# Shaping a nanobody against diaminobutyrate–2-oxoglutarate transaminase

Our starting design is a 118-residue nanobody aimed at bacterial diaminobutyrate–2-oxoglutarate transaminase, possibly just one domain of it. Every structure here, and every gain, loss or tie, is computed rather than measured.

Target sequence: MAAGLATLRFIKEQELPERARLLGERLQHRLDALADRQDCIGDVRGLGLMVGVEIVDGREQPDRLGHIPASPRLAAQIQQECLKCGLILEVGGRHSSVIRFLPPLIITEEQVDEIIDRFSEAVQAAREALSC

Starting nanobody: QVQLQESGGGLVQAGGSLRLSCAASGYLSSRQPMGWYRQAPGKEREFVAAIFGSGRTKYADSVKGRFTISRDNAKNTVYLQMNSLKPEDTAVYYCAALQSSFAGDSYWGQGTQVTVSS

A model of the two together, with the target as the first chain:
């Protein structure tokens, strides 16, 4: 009983759930802003600090359901460019085109911004490398 | 979330022109990729044109050189200028807010009828 209460008090005093929510919102907001500047970023979805970004080929014709085709080739290149700058991201999803962010719970606002700055540079480098 | 309403359809003779409008109600980013589709009786809905956040456009081969998609972000409206119309262009025209498959269903308007007579 006492250990459970101390753990609950620590979680509340550190405001960890609220912190994760606010940082996740910051991450998604920054990714949405990047999507406005980069047409290869199709959609951003997430829950807290677990955020996914689908990479699309904006040069291709949308399908009859109104979907812009996925770009697994560009997603893979973005992952490689991220690795070069020390950013390790997972690629997954049905078409191997979803880049997943899962930063640690203790991340700071400044580290969120740095992750997005590095990701933004990686996206640009990947597009240049593939001429797309 | 966002609702799309097409207008400007009607009956026109072959060789004529029409301009379709798609007004969005609710929030729509100025960068939102938008498109026009059409569906003739007995056929599947097909892509006609798209305009992306960068301003880049894409057209189906059957309408290149005749149709022009544009947008007016101040009016939250997307247009399809249709010139040199042919009977084969007869269809219900739909406006869409394009998305990736990751995002789920795209948003569609109700459609506006375009009829091109010989």
């Amino acid at each position: 009983m006492a250990a459970g209460l101390a753990t609950l008090r620590f979680i509340k005093e550190q405001e960890l759930p609220e912190r994760a929510r606010l940082l996740g919102e910051r991450l998604q907001h920054r990714l949405d802003a990047l999507a406005d500047r980069q047409d290869c970023i199709g959609d951003v979805r997430g829950l807290g600090l677990m955020v996914g970004v689908e990479i699309v080929d904006g040069r291709e014709q949308p399908d009859r359901l109104g979907h812009i085709p996925a770009s697994p080739r560009l997603a893979a290149q973005i992952q490689q460019e991220c690795l070069k700058c020390g950013l390790i991201l997972e690629v997954g999803g049905r078409h191997s085109s979803v880049i997943r962010f899962l930063p640690p719970l203790i991340i700071t606002e400044e580290q969120v911004d740095e992750i997005i700055d590095r990701f933004s540079e990686a996206v640009q480098a990947a597009r240049e490398a593939l001429s797309c | 979330q966002v609702q799309l309403q097409e207008s400007g359809g009607g009956l026109v003779q072959a060789g004529g022109s029409l301009r379709l409008s798609c007004a969005a109600s609710g929030y729509l980013s100025s960068r939102q990729p938008m498109g026009w589709y059409r569906q003739a009786p007995g056929k599947e809905r097909e892509f006609v044109a798209a305009i992306f956040g960068s301003g880049r456009t894409k057209y189906a081969d059957s309408v290149k050189g005749r149709f022009t998609i544009s947008r007016d972000n101040a009016k939250n409206t997307v247009y399809l200028q249709m010139n040199s119309l042919k009977p084969e262009d007869t269809a219900v025209y739909y406006c869409a807010a394009l998305q990736s498959s990751f995002a789920g269903d795209s948003y569609w308007g109700q459609g506006t009828q375009v009829t091109v007579s010989s």

Residues are numbered sequentially along each chain, without an antibody numbering scheme. The nanobody's CDR3 and framework flank the target's Q61–I68 loop, while its F102 rests on neighboring strands. From CDR1, R31 touches the target's helical D36, and from CDR2, R56 forms a salt bridge with the target's D39.

Each round makes substitutions in the reference, the best design so far, and is compared with it.

## Round 1

Q: The binder's P33, in CDR1, rests against the target's I68. What does P33->M do?

A: Predicted binding is unchanged, and the reference stays. Methionine still touches I68, but the pose shifts and the binder's R56 loses its salt bridge. New contacts elsewhere may compensate.

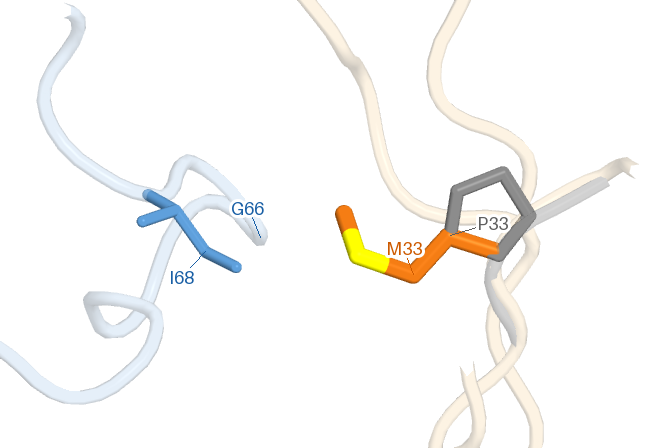
P33->M near target G66 and I68, with the old binder overlaid on the new pose (old side chain gray, new orange, target blue). Here and below, any dashes link polar atoms that lie close in one sampled model; the text counts only contacts that most of the models share.

## Round 2

Q: The binder's K58 (CDR2) lies against target Q61, and its A103 (CDR3) grazes target D43 and R45. How does K58->Q/A103->N fare?

A: The pair is predicted to be harmless but no help, so it is left behind. Q58 hydrogen-bonds to the target backbone from G58 to E60, while N103 touches D43 and bonds to R45. Such bonds may only repay the cost of displacing water.

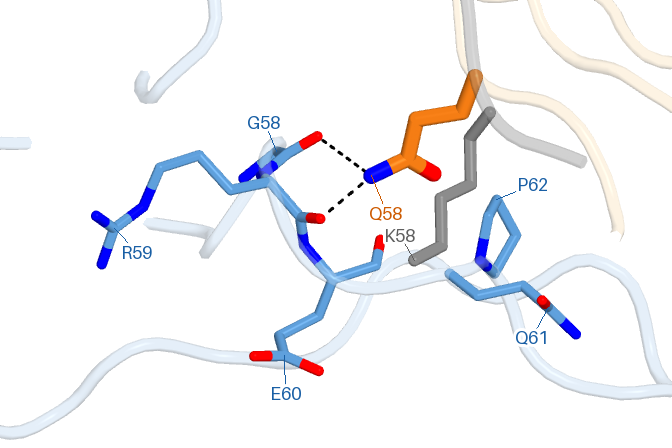
K58->Q beside target residues G58 through P62.

## Round 3

Q: In CDR3, L98 nestles against the target's P62, G66 and I68, and F102 covers its D43, R45, E54 and V98. What about L98->D/F102->Y?

A: This ranks far worse and is dropped. There is no reliable pose to inspect. Burying a charge against a nonpolar patch is a plausible cause, although tyrosine's added hydroxyl could also contribute.

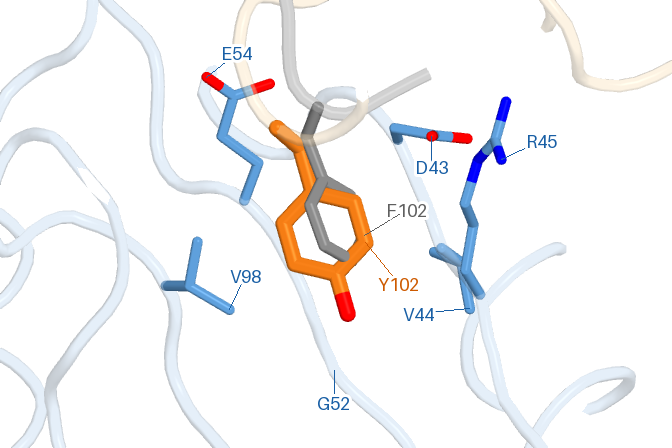
F102->Y with target D43, V44, R45, G52, E54 and V98.

## Round 4

Q: The binder's S29 (CDR1) has no lasting contact, while L98 sits on target P62, G66 and I68. What follows from S29->V/L98->F?

A: A large predicted loss, again without a dependable pose, leaves the reference in place. Both variants that replace L98 suffer, suggesting that leucine's shape matters as well as its nonpolar character. Each carries a second substitution, however.

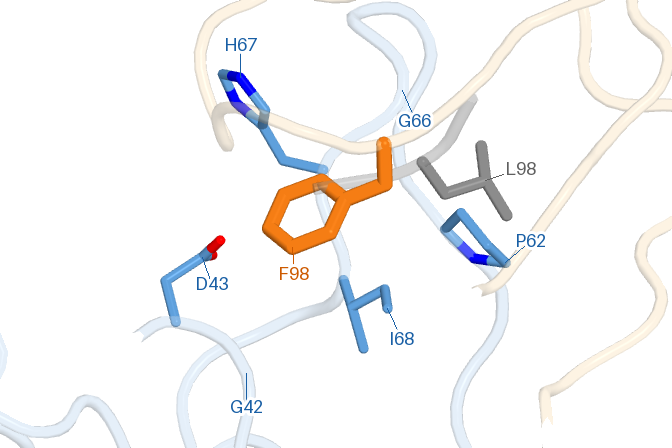
L98->F, overlaid on the earlier pose, with target G42, D43, P62 and G66 through I68.

## Round 5

Q: The backbone of G104, in CDR3, hydrogen-bonds to the target's H67. How does G104->E compare?

A: It ranks about the same and is not adopted. Glutamate finds no stable partner, but the binder's S100 and S101 gain bonds to target D43 and E54, perhaps offsetting the lost one.

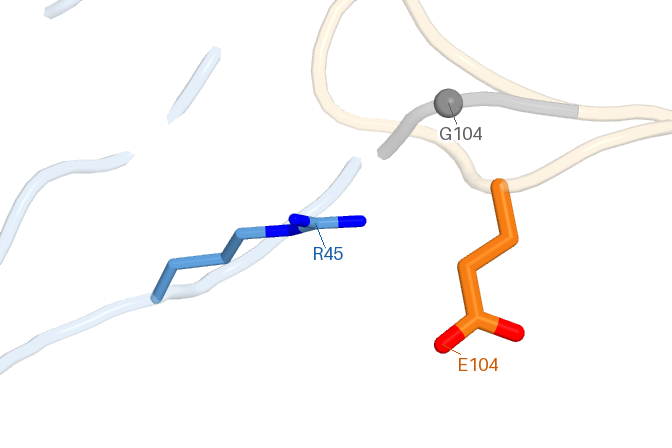
G104->E near target R45.

## Round 6

Q: The binder's S29 makes no consistent contact, and F52 (CDR2) leans on target I68. What is the effect of S29->Y/F52->L?

A: Predicted binding is improved, and this becomes the reference. Y29 only brushes target D32, while L52 meets target D39 and G58. The binder's A50 now reaches target P62, and its S54 bonds to D39. The smaller leucine may let CDR2 settle differently, but neither substitution can take sole credit.

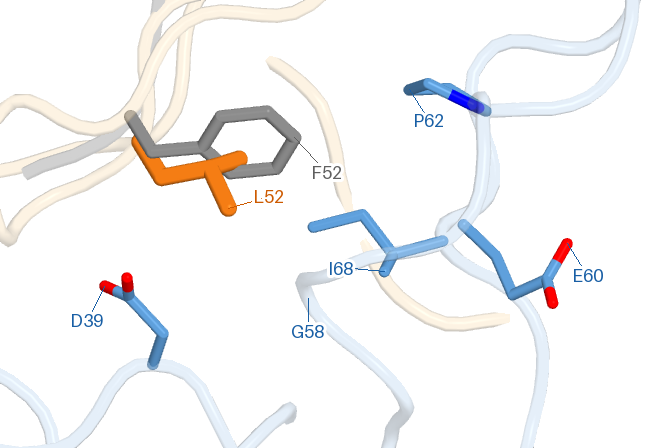
F52->L with target D39, G58, E60, P62 and I68.

## Round 7

Q: The binder's G104 still has its backbone bond to target H67. What happens with G104->L?

A: It is predicted to be very harmful and is discarded. No trustworthy pose emerges, so contacts cannot explain why. Glutamate was tolerated on the earlier reference, so either leucine's nonpolar branching or the changed background may be responsible.

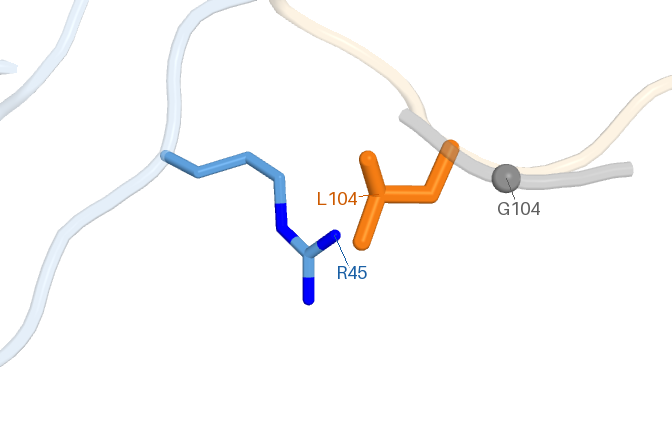
G104->L near target R45, overlaid on the earlier pose.

## Round 8

Q: The binder's F102 spans target D43, R45, G52, E54 and V98, and its backbone bonds to E54. Where does F102->L land?

A: The predicted effect is neutral, so phenylalanine stays. Leucine covers less surface but keeps the backbone bond and the packing on E54 and V98. Those may be the contacts that matter most, with an aromatic ring optional.

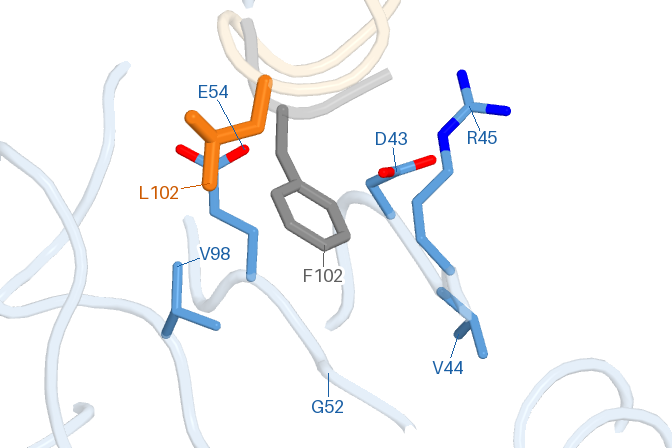
F102->L with target D43, V44, R45, G52, E54 and V98.

## Round 9

Q: A50 (CDR2) touches target P62, and Q99 (CDR3) pairs backbone to backbone with target G66 and I68. What does A50->V/Q99->D bring?

A: Predicted binding is reduced, and the reference holds. Those contacts survive, and D99 adds a salt bridge to target R94, but the pose shifts and the binder's L52 leaves D39 and G58. The displacement, whichever substitution causes it, may cost more than the bridge earns.

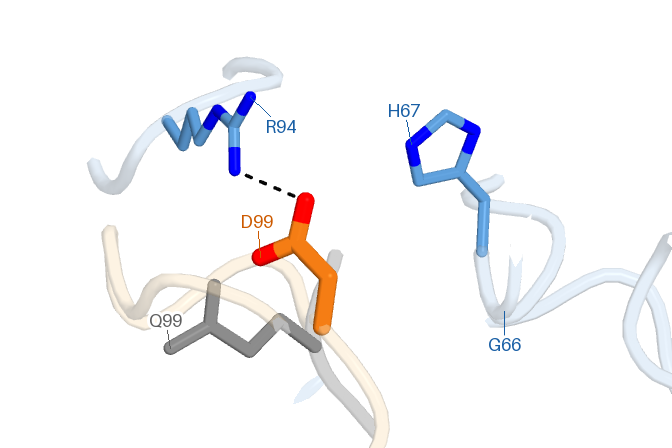
Q99->D with target G66, H67 and R94, the old binder overlaid on the new pose.

## Round 10

Q: The binder's R56 bridges to target D39 and also lies near the positive target R127. What does R56->N change?

A: Predicted binding is essentially the same, and the substitution is set aside. Asparagine hydrogen-bonds to D39. Giving up an attraction and a repulsion together probably evens out.

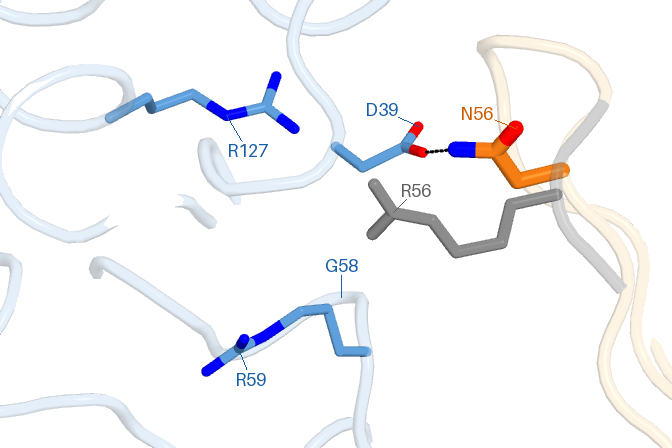
R56->N with target D39, G58, R59 and R127.

## Round 11

Q: S54, in CDR2, bonds to target D39 through both backbone and side chain. How does S54->K do?

A: It ranks worse, so serine remains. Lysine stretches along target D36 through D39 and bonds to the backbone of R37. But it forfeits the D39 bonds and brings positive charge near target R127, a likely poor trade.

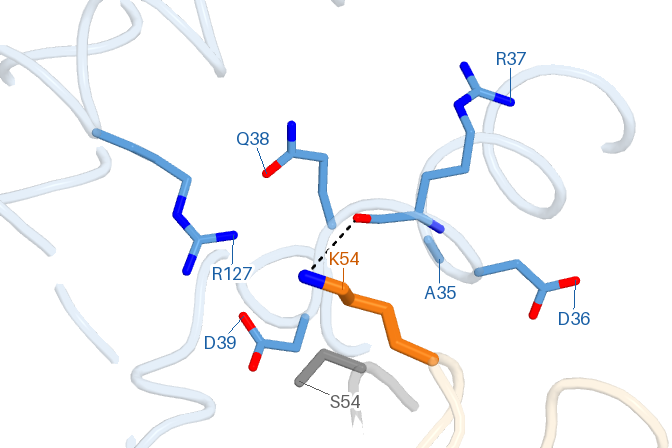
S54->K with target A35 through D39 and R127.

## Round 12

Q: The binder's A103 rests on target D43. What comes of A103->S?

A: The result is a large predicted gain and a new reference. The backbone of S103 bonds to target R94. Meanwhile, the binder's Y29 settles on target R45, and its R31 trades D36 for salt bridges with target D32 and D43.

Since serine's new bond uses its backbone, the benefit seems indirect. A small polar residue may favor a loop shape that alanine, and the asparagine of round 2, do not.

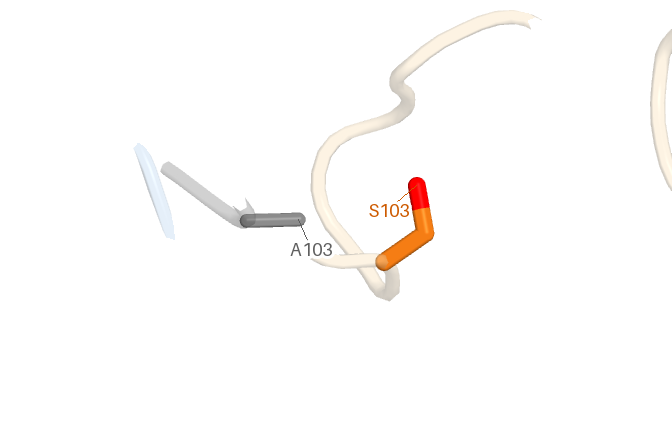
A103->S, with the old binder overlaid on the new pose.

## Round 13

Q: The binder's Y29 now lies against target R45. What is the verdict on Y29->T?

A: The predicted effect is strongly negative, and tyrosine is retained. Threonine makes no lasting contact, the pose moves, and the binder's R31 loses its bridge to D43. Tyrosine's long, flat side chain, well suited to lying along an arginine, appears to steady CDR1.

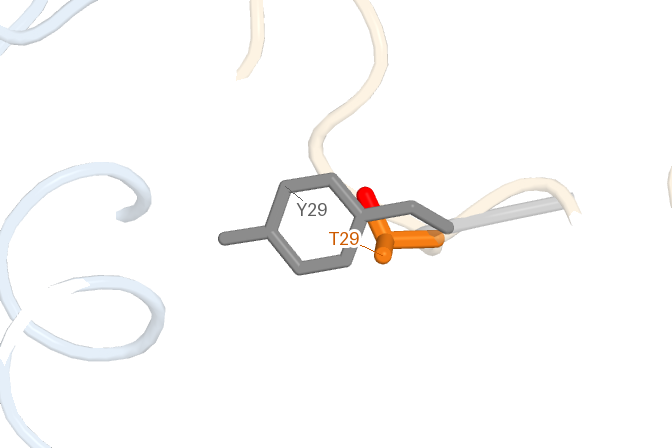
Y29->T, with the old binder overlaid on the new pose.

## Round 14

Q: In CDR3, D105 bonds to target H67, while S106 bonds to the backbone of target L65 and touches G66. What about D105->Y/S106->N?

A: The variant ranks level with the reference, which stays. Y105 has no stable partner, N106 only skims L65 through H67, and the binder's S103 loses its R94 bond. These bonds seem individually less important than their presence suggests, including the one gained in round 12.

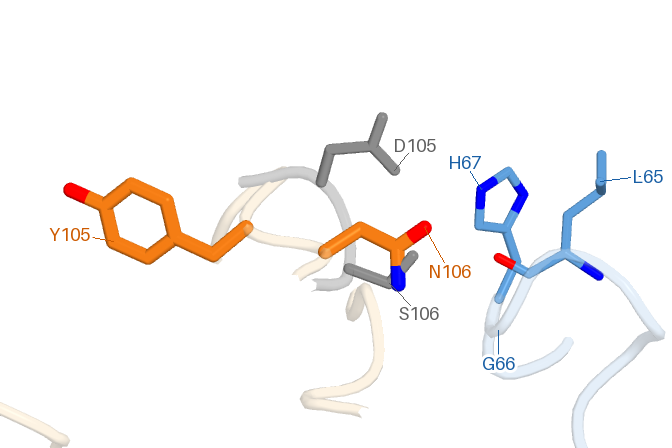
D105->Y/S106->N beside target L65, G66 and H67.

## Round 15

Q: The binder's R31 forms salt bridges with target D32 and D43, and the backbone of Y59 (CDR2) bonds to target Q61. How does R31->Q/Y59->R rank?

A: Far worse, and neither is kept. Q31 merely rests on target D36, R59 finds no regular partner, and CDR3 loses bonds to target R94 and H67. Removing a positive charge from an acidic patch is a likely cause, though the substitution at 59 may share the blame.

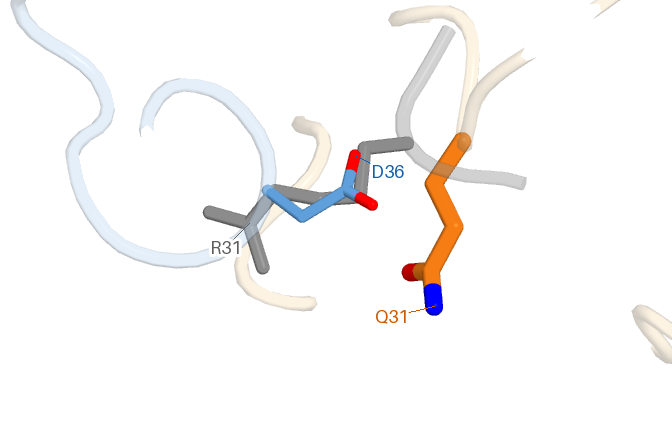
R31->Q near target D36, with the old binder overlaid on the new pose.

## Round 16

Q: G55 (CDR2) has no persistent contact, and R56 bonds to the backbone of target A35 and lies against D39. What does G55->R/R56->N do?

A: The pair is predicted to be helpful and becomes the reference. R55 just grazes target D36, while N56 packs against D39 and bonds to its backbone. The binder's Y29 gains bonds to target Q28 and V44, although its R31 releases D43.

Moving the positive charge may suit the acidic helix. R56->N alone was neutral on an earlier reference, so R55, the combination or the new background could account for the gain.

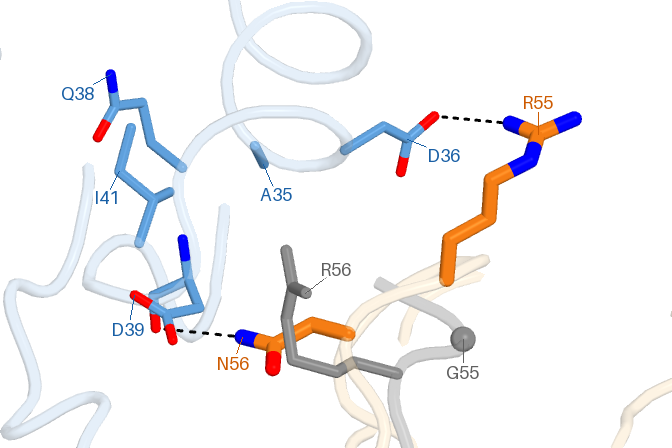
G55->R/R56->N with target A35, D36, Q38, D39 and I41.

## What the target wants

The best design carries S29->Y/F52->L/G55->R/R56->N/A103->S. It ranks far better than the start, and its interface is predicted with confidence.

Final nanobody: QVQLQESGGGLVQAGGSLRLSCAASGYLYSRQPMGWYRQAPGKEREFVAAILGSRNTKYADSVKGRFTISRDNAKNTVYLQMNSLKPEDTAVYYCAALQSSFSGDSYWGQGTQVTVSS

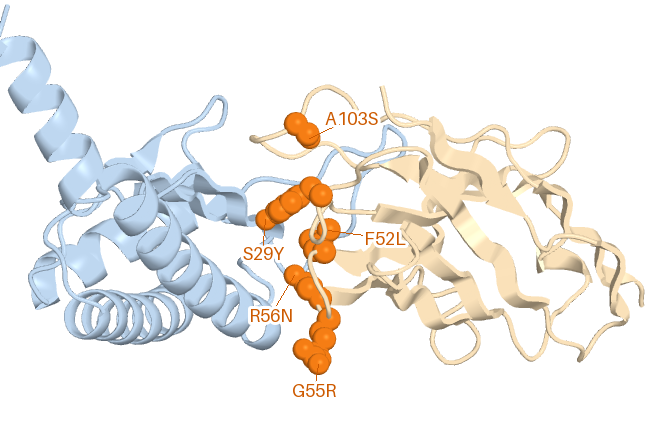
The final complex, target pale blue and binder pale orange, with side chains that differ from the start as orange spheres.

The predictions favor a CDR3 that holds both the target's loop and its strands. That means leucine at binder position 98 against P62, G66 and I68, backbone pairing at 99, a sizeable nonpolar residue at 102 over E54 and V98, and serine at 103. The binder's Y37, E44, F47 and W108 also contact the loop, but are untested.

In CDR1, they favor tyrosine at 29 against target R45 and, less certainly, arginine at 31 facing target D32 and D36. In CDR2, they favor L52 (gained together with Y29), serine at 54, and R55 paired with N56 near the target's D36 and D39.

They argue against threonine at binder position 29, lysine at 54 and leucine at 104. Replacing L98 or R31, or combining V50 with D99, also looks risky, though that evidence comes from paired substitutions. An added hydrogen bond or salt bridge does not by itself ensure a predicted gain.